# Editing a minibinder against ribonuclease P protein component 1

The starting design is a 72-residue minibinder that lays its β-sheet against the target, ribonuclease P protein component 1. All structures and outcomes described here are predictions from a structural model, plausible but untested by experiment.

Target sequence: MKITPHNLILHELIGLVADIIESTNSSLIGIKGKVVFETRNTIIIEDQKDLKEKIIPKSCVTFIFTLPDARVKVNGKLLVSRPEDRIKKNLKKVKFKLNFIKTYD

Starting design: EEIFFDENGNKITVRKDGDRYIITFKIDGEYYITEAALDEPVDIPNGRVYFKDENTIVIEYDGKTYTAVREQ

This is the structural model for those sequences.
Amino acid sequence: MKITPHNLILHELIGLVADIIESTNSSLIGIKGKVVFETRNTIIIEDQKDLKEKIIPKSCVTFIFTLPDARVKVNGKLLVSRPEDRIKKNLKKVKFKLNFIKTYD
Amino acid sequence: EEIFFDENGNKITVRKDGDRYIITFKIDGEYYITEAALDEPVDIPNGRVYFKDENTIVIEYDGKTYTAVREQ
């Protein structure tokens, strides 16, 4: 199965490179490495700087996941669920049409 | 099956997940995935996303405002 930005939330995250760009805990910002494990509430990243596993709470961070053809910023709250439950979810698309609206000051 | 790009190649995809919505959008070549609910704006890097009403999503990004309207 090919991972894309549109199916990322339905895809296992183990093996992806993740980068933390925002967090309520500033000590987590800048951690980057391969996802090695995932729980309901955490992602465990092998930090590329020291090769140690870092436990990242999903709900308080914004991730960038690096995919073969894209970089995708993901609000970590979205990922709070057991991995097997998230992957099996029946997510129905709701059709929206995007329009550009002139910005007002 | 409709085209969802604006004039600049911007795109939005919306999925319903129980009581919340998962919003994937591409703006200025960047992809973002976040959740949103009707009553709560959500912060994103350089902006925010919120429902103006149940049929209208507003994305504020980098000083610009984009609107997505639910198709009937």
């Amino acid at each position: 199965m090919k991972i894309t930005p549109h199916n990322l939330i339905l895809h296992e995250l183990i093996g992806l490179v993740a980068d933390i760009i925002e967090s309520t805990n500033s000590s987590l910002i800048g951690i980057k490495g391969k996802v090695v494990f995932e729980t309901r509430n955490t992602i465990i990243i092998e930090d590329q700087k020291d090769l140690k596993e870092k436990i990242i709470p999903k709900s308080c961070v914004t991730f960038i996941f690096t995919l073969p053809d894209a970089r995708v910023k993901v609000n970590g709250k979205l990922l709070v669920s057991r991995p097997e439950d998230r992957i099996k979810k029946n997510l129905k698309k709701v059709k929206f049409k995007l329009n550009f609206i002139k910005t007002y000051d | 099956e409709e085209i969802f790009f604006d004039e600049n190649g911007n795109k939005i995809t919306v999925r319903k997940d129980g009581d919340r919505y998962i919003i994937t959008f591409k703006i200025d070549g960047e992809y973002y995935i976040t959740e949103a609910a009707l009553d709560e704006p959500v912060d994103i890097p350089n902006g925010r996303v919120y429902f103006k009403d149940e049929n209208t999503i507003v994305i504020e990004y980098d000083g610009k405002t984009y609107t997505a309207v639910r198709e009937q």

Binder strand 4 pairs with a target strand, with Y31 and I33 making backbone hydrogen bonds to target K73. The Y31 side chain rests against target P5, A70 and V72, while I33 nestles among target L8, I9, V72 and V74. On strands 2 and 3, binder K11, R15 and T24 meet target H6, and binder I22 lies against target I9 and L78.

Each candidate is made from the running best, initially this design, and compared with it. All edits are to the binder.

## 1. E35→A

The edit E35→A, on strand 4, is predicted to be beneficial. The glutamate only grazes target K77 and L78, and alanine still brushes L78. Elsewhere, binder I12 and Y21 settle against target F96 and V94 respectively, while binder K11 leaves target H6. The gain may come from removing a charge that has no firm partner and sits near a leucine. This candidate becomes the running best.

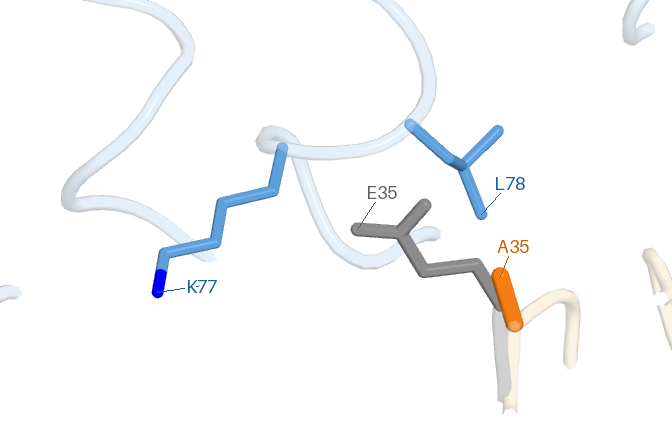
E35→A beside target K77 and L78, with the old side chain in gray, the new one in orange and target residues in blue. Here and below, any dashes link polar atoms that lie close in one sampled model; some don't hold up in repeat predictions, and the text doesn't count them.

## 2. I3→H and T65→W

Together, I3→H on strand 1 and T65→W on strand 7 are predicted to be very harmful. Beforehand, binder I3 has no lasting contact with the target, and T65 only skims target I101. The candidate cannot be placed reliably, so there are no new contacts to explain the loss or single out either edit. Both are discarded.

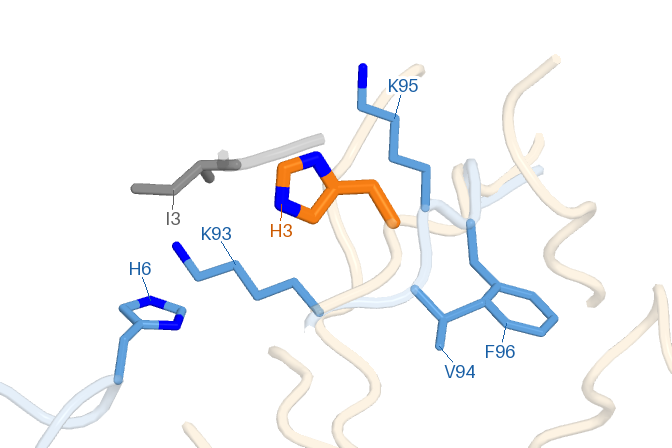
I3→H, with the candidate overlaid on the earlier pose, near target H6 and K93 through F96.

## 3. K16→R

For K16→R, on strand 2, the predicted effect is negative. The lysine's backbone hydrogen-bonds to that of target K92, whereas the arginine finds no stable partner and the binder sits differently. Even a swap that preserves charge can evidently alter a modelled pose. The running best keeps K16.

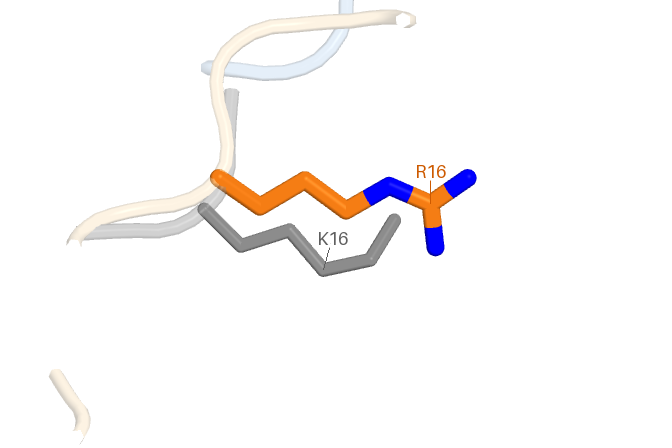
K16→R, with the old binder overlaid on the new pose and no target residue near enough to draw.

## 4. E2→K

Reversing a charge on strand 1 with E2→K is predicted to weaken binding. Neither residue holds onto the target, but the pose shifts. Binder I12 and V14 leave target F96, and V14 loses its backbone bond to target V94. In exchange, binder K11 and R15 reach target H6 and L10 respectively, and binder Y31 gains a backbone bond to target R71. The effect appears indirect, and the edit is dropped.

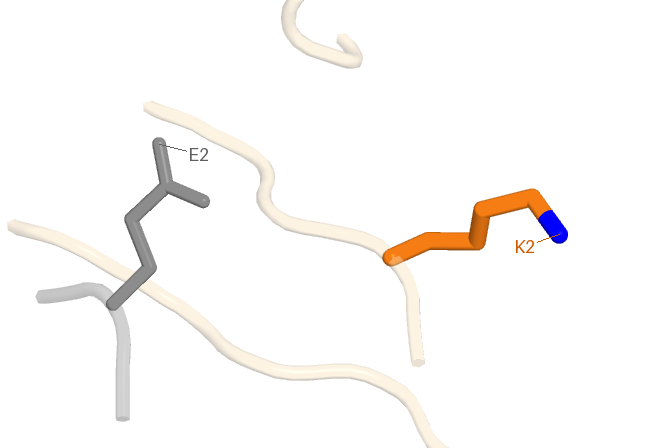
E2→K, with the old binder overlaid on the new pose and no target residue within drawing range.

## 5. T24→I

On strand 3, T24→I is predicted to strengthen binding. Both side chains lie against target H6, but isoleucine offers the ring more nonpolar surface, which may suit it better. The pose shifts, and target R71 gains a salt bridge to binder E30 and a backbone bond to binder Y31.

Binder I12 and V14 give up the same contacts around target V94 and F96 as in candidate 4, suggesting that those contacts are dispensable. The edit is carried forward.

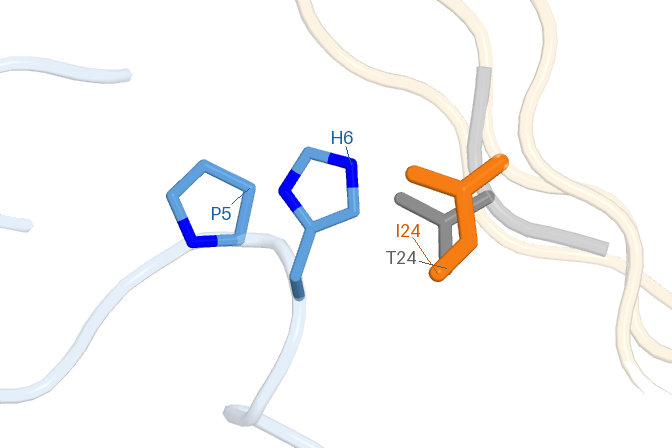
T24→I beside target P5 and H6.

## 6. R15→Y and R20→M

The pairing of R15→Y on strand 2 with R20→M on strand 3 is predicted to be deleterious. Binder R15 donates a hydrogen bond to the backbone of target H6, while tyrosine merely grazes target H6 and K93. Methionine loses R20's faint contact with target L78. A salt bridge appears between binder D17 and target K89, apparently without compensating. The missing hydrogen bond is a plausible cause, although the edits are not separated here. The candidate is set aside.

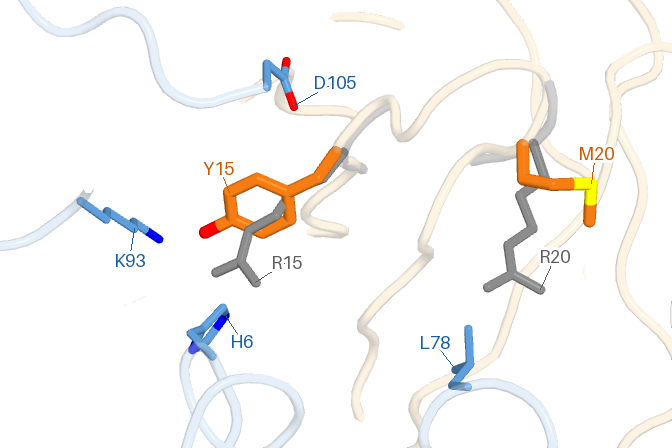
R15→Y and R20→M with target H6, L78, K93 and D105.

## 7. K11→P

The edit K11→P, on strand 2, is predicted to be roughly neutral. Neither the lysine in the running best nor the new proline keeps a contact with the target. Proline often disrupts strands, but this position seems to tolerate it. The running best stays as it is.

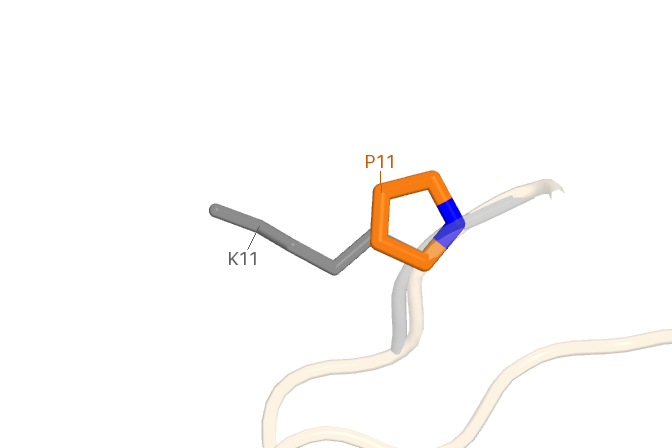
K11→P, with no target residue close enough to show.

## 8. R20→M and Y32→D

Combining R20→M on strand 3 with Y32→D on strand 4 is predicted to be helpful. Methionine again gives up a glancing contact with target L78. Binder Y32 leans on target K73 and hydrogen-bonds to it, whereas aspartate stays against that lysine and forms a salt bridge. Binder N46 and Y61 also gain hydrogen bonds to it.

A small, negative side chain plausibly complements the lysine while leaving room for other partners, though this pair alone cannot assign the credit. Both edits join the running best.

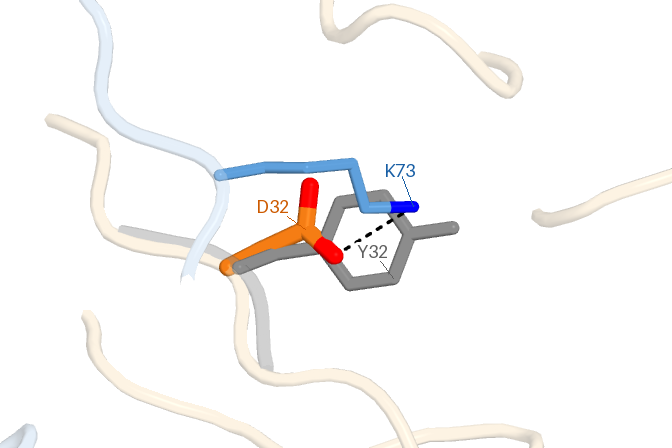
Y32→D beside target K73.

## 9. T34→S

With T34→S, on strand 4, the predicted effect is strongly negative. Threonine only brushes target N75 and L78, and serine only L78, but the neighbours change. Binder D32 loses its packing and salt bridge with target K73, and binder I33 loses a backbone bond to target N75, although binder R15 gains packing against target H6. Threonine's β-branched side chain favors an extended backbone, so it may keep this strand aligned. T34 stays.

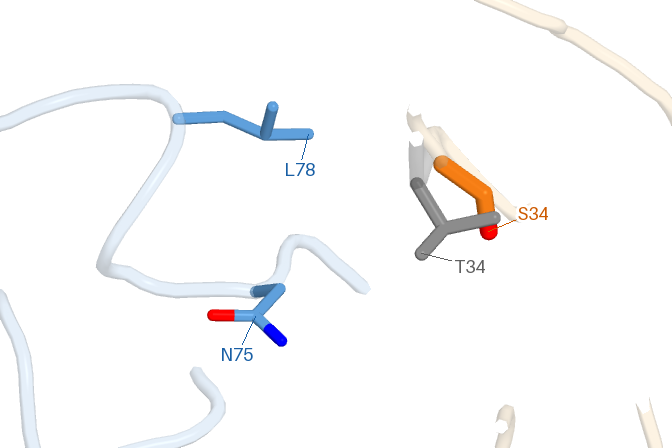
T34→S beside target N75 and L78.

## 10. T13→P and D17→E

The strand 2 edits T13→P and D17→E are predicted to weaken binding greatly. Binder T13 rests against target H6 and hydrogen-bonds to it, while D17 has no persistent target partner. No dependable pose emerges after the edits. Proline lacks both threonine's hydroxyl and a backbone NH, so it could disturb the contact and the sheet, but D17→E may contribute too. Neither is kept.

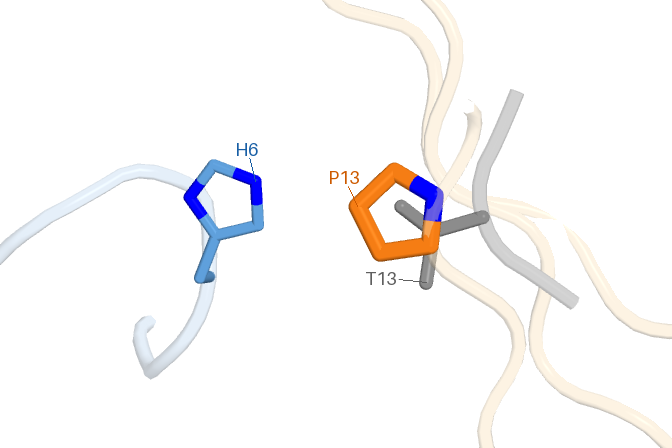
T13→P beside target H6.

## 11. I3→L and K11→P

When I3→L on strand 1 accompanies K11→P on strand 2, the predicted effect is positive. Neither position engages the target steadily before or after, so the contacts do not explain the gain. K11→P alone is about neutral in an earlier background, which leaves open whether leucine or the combination matters. Both edits are carried forward.

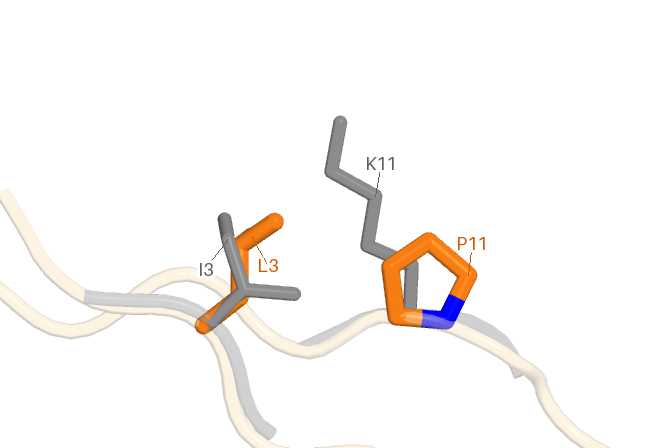
I3→L and K11→P, with no target residue near enough to draw.

## 12. I24→N and E30→Y

Making I24→N on strand 3 together with E30→Y on strand 4 is predicted to be highly deleterious. In the running best, I24 lies against target H6 and E30 forms salt bridges with target R71 and K73. The candidate's placement is uncertain. Losing either the nonpolar surface or the negative charge could be responsible, and both edits are rejected.

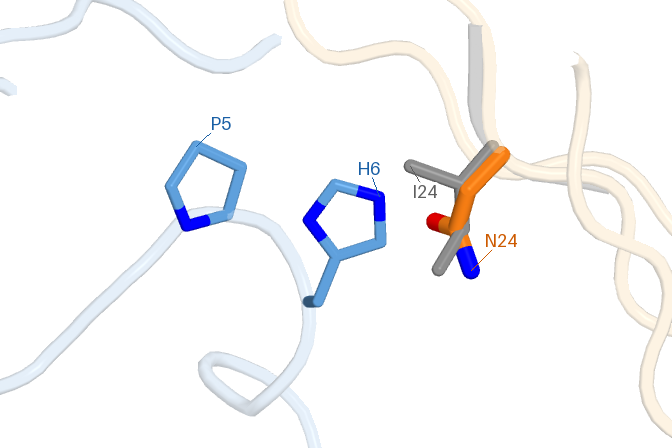
I24→N, with the candidate overlaid on the earlier pose, beside target P5 and H6.

## 13. E30→D and Y31→H

The neighbouring strand 4 edits E30→D and Y31→H are predicted to be very harmful. The shorter acid touches target R71 and K73 but keeps a salt bridge only to R71. Histidine preserves the backbone pairing and the packing against target P5 and V72, yet loses target A70.

Farther along, binder D32 loses its salt bridge to target K73, and binder I33 its backbone bond to target N75. Reduced reach at either edited position may loosen the strand. The running best is unchanged.

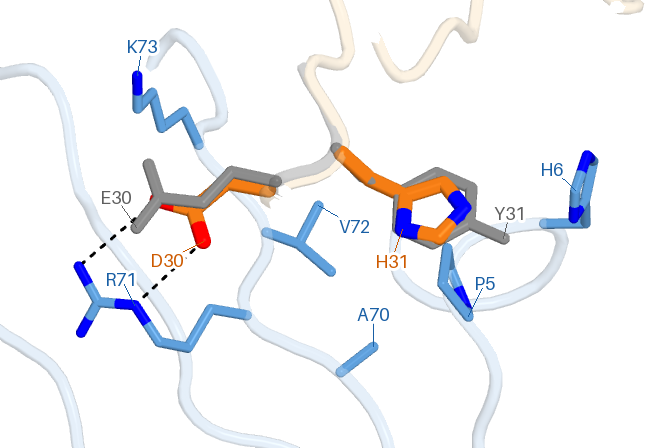
E30→D and Y31→H with target P5, H6 and A70 through K73.

## 14. T34→M

The edit T34→M, on strand 4, is predicted to weaken binding sharply. Threonine makes only light contact with target N75 and L78, yet with methionine the binder has no reliable pose. Serine is smaller and methionine larger, but neither is β-branched, which supports the inference that threonine's shape steadies the strand. T34 is retained.

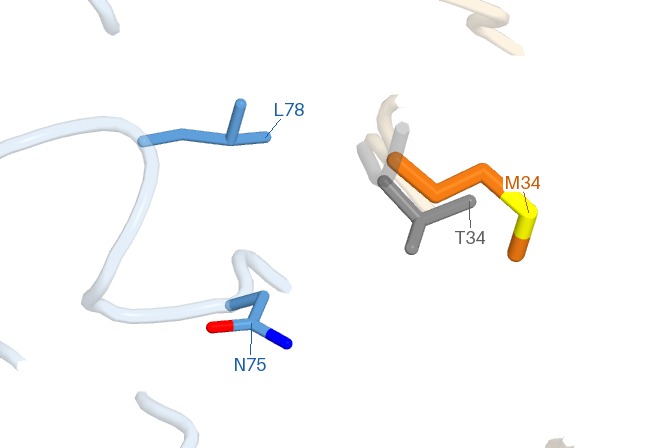
T34→M beside target N75 and L78.

## 15. D32→Y and N46→K

For D32→Y on strand 4 plus N46→K in a loop, the predicted effect is strongly negative. Binder D32 and N46 both engage target K73, through a salt bridge and a hydrogen bond respectively. Removing the acid and adding a positive charge could make this site inhospitable to the lysine, although the new pose is too uncertain to confirm it. Neither edit is adopted.

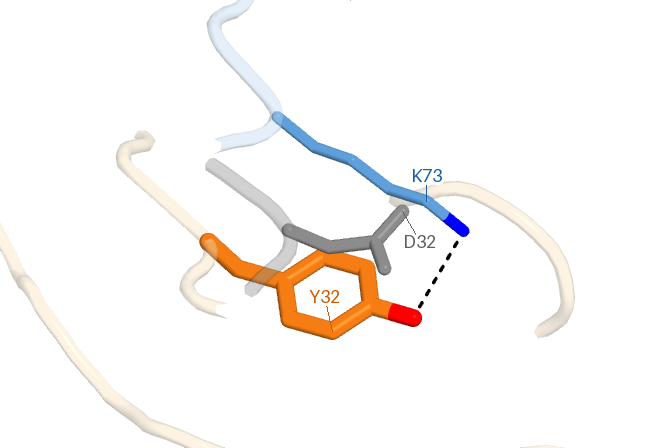
D32→Y beside target K73.

## 16. D32→Y

On its own, D32→Y is predicted to be highly deleterious. Tyrosine still rests against target K73 and hydrogen-bonds to it, but the salt bridge disappears, as do the hydrogen bonds from binder N46 and Y61. This reversal isolates position 32 and suggests that aspartate drives the gain in candidate 8, perhaps by letting polar partners gather around the lysine. D32 stays.

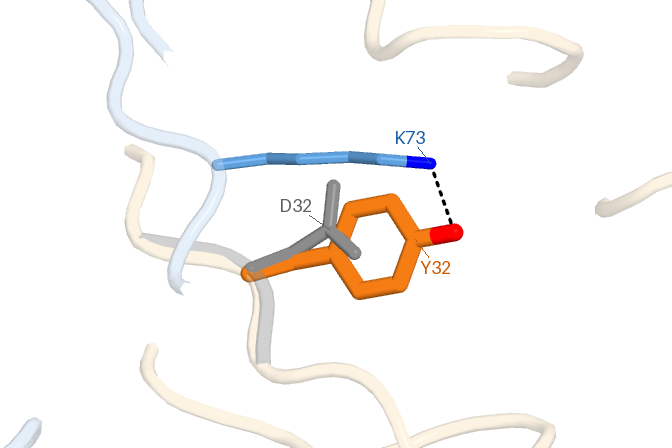
D32→Y with target K73.

## 17. E30→R

The charge reversal E30→R, on strand 4, is predicted to be severely harmful. Glutamate pairs with target R71 and K73, whereas the arginine candidate cannot be positioned with confidence. Repulsion from those positive residues is a likely reason. The running best keeps E30.

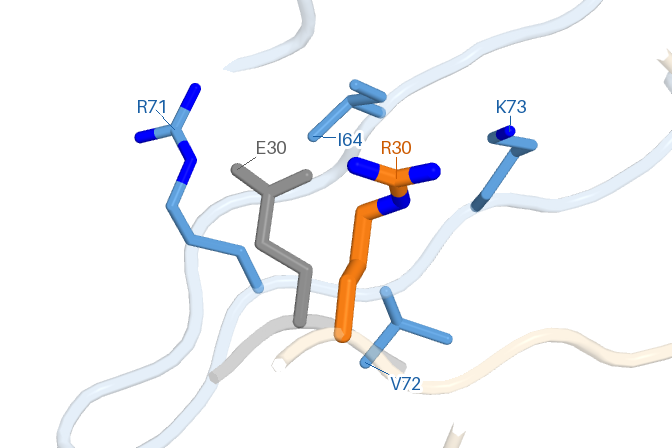
E30→R near target I64, R71, V72 and K73.

## 18. Y31→F

Removing a hydroxyl from strand 4 with Y31→F is predicted to weaken binding greatly. Phenylalanine keeps the packing against target P5, A70 and V72 and the backbone bonds to target R71 and K73. Binder E30 gains packing against the latter pair, but binder D32 loses its salt bridge to K73. That loss may matter, though the contacts do not reveal why it follows from removing the hydroxyl. Y31 is retained.

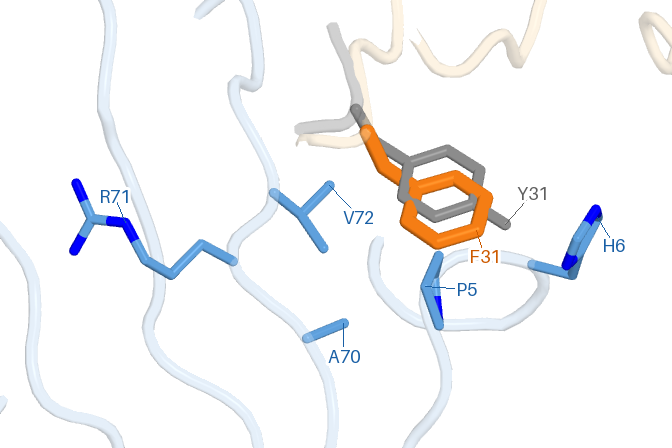
Y31→F among target P5, H6, A70, R71 and V72.

## The final design

The overall best is candidate 11, which carries I3→L, K11→P, R20→M, T24→I, Y32→D and E35→A. Relative to the start, the predicted effect is strongly positive, and the interface is modelled with confidence.

Final design: EELFFDENGNPITVRKDGDMYIIIFKIDGEYDITAAALDEPVDIPNGRVYFKDENTIVIEYDGKTYTAVREQ

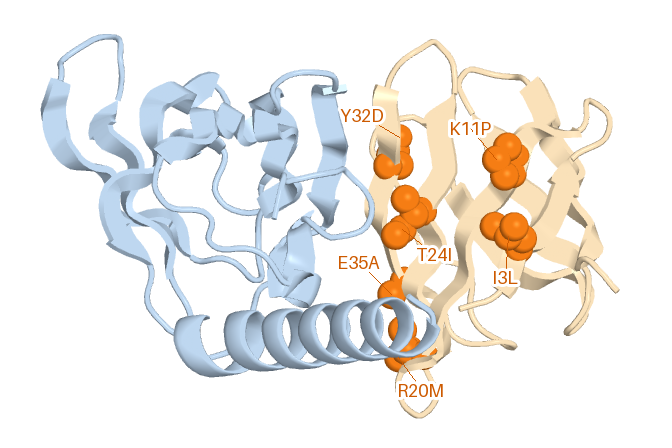
The whole final complex, with the target in pale blue, the binder in pale orange and side chains that differ from the start as orange spheres.

## What this target wants from a binder

The predictions favor a strand that pairs with the backbone of target R71, K73 and N75. Tyrosine at binder position 31 covers target P5, A70 and V72, while isoleucine at 33 fills the nonpolar patch of target L8, I9, V72 and V74, with binder I22 also touching target I9.

They also favor acidic and polar partners for target R71 and K73. Binder E30 is long enough to reach both, and binder D32, N46 and Y61 surround K73. Binder P45 adds packing against that lysine and target I21, E22 and T62. At target H6, the preferred arrangement combines hydrogen bonds from binder T13 and R15 with nonpolar contact from binder I24.

At the margin, the predictions prefer β-branched threonine at binder position 34 and alanine over glutamate at 35. They argue against a positive charge at 30, tyrosine at 32, and assuming that conservative edits are safe. Both T34→S and Y31→F carry large predicted penalties, and both cost the salt bridge between binder D32 and target K73.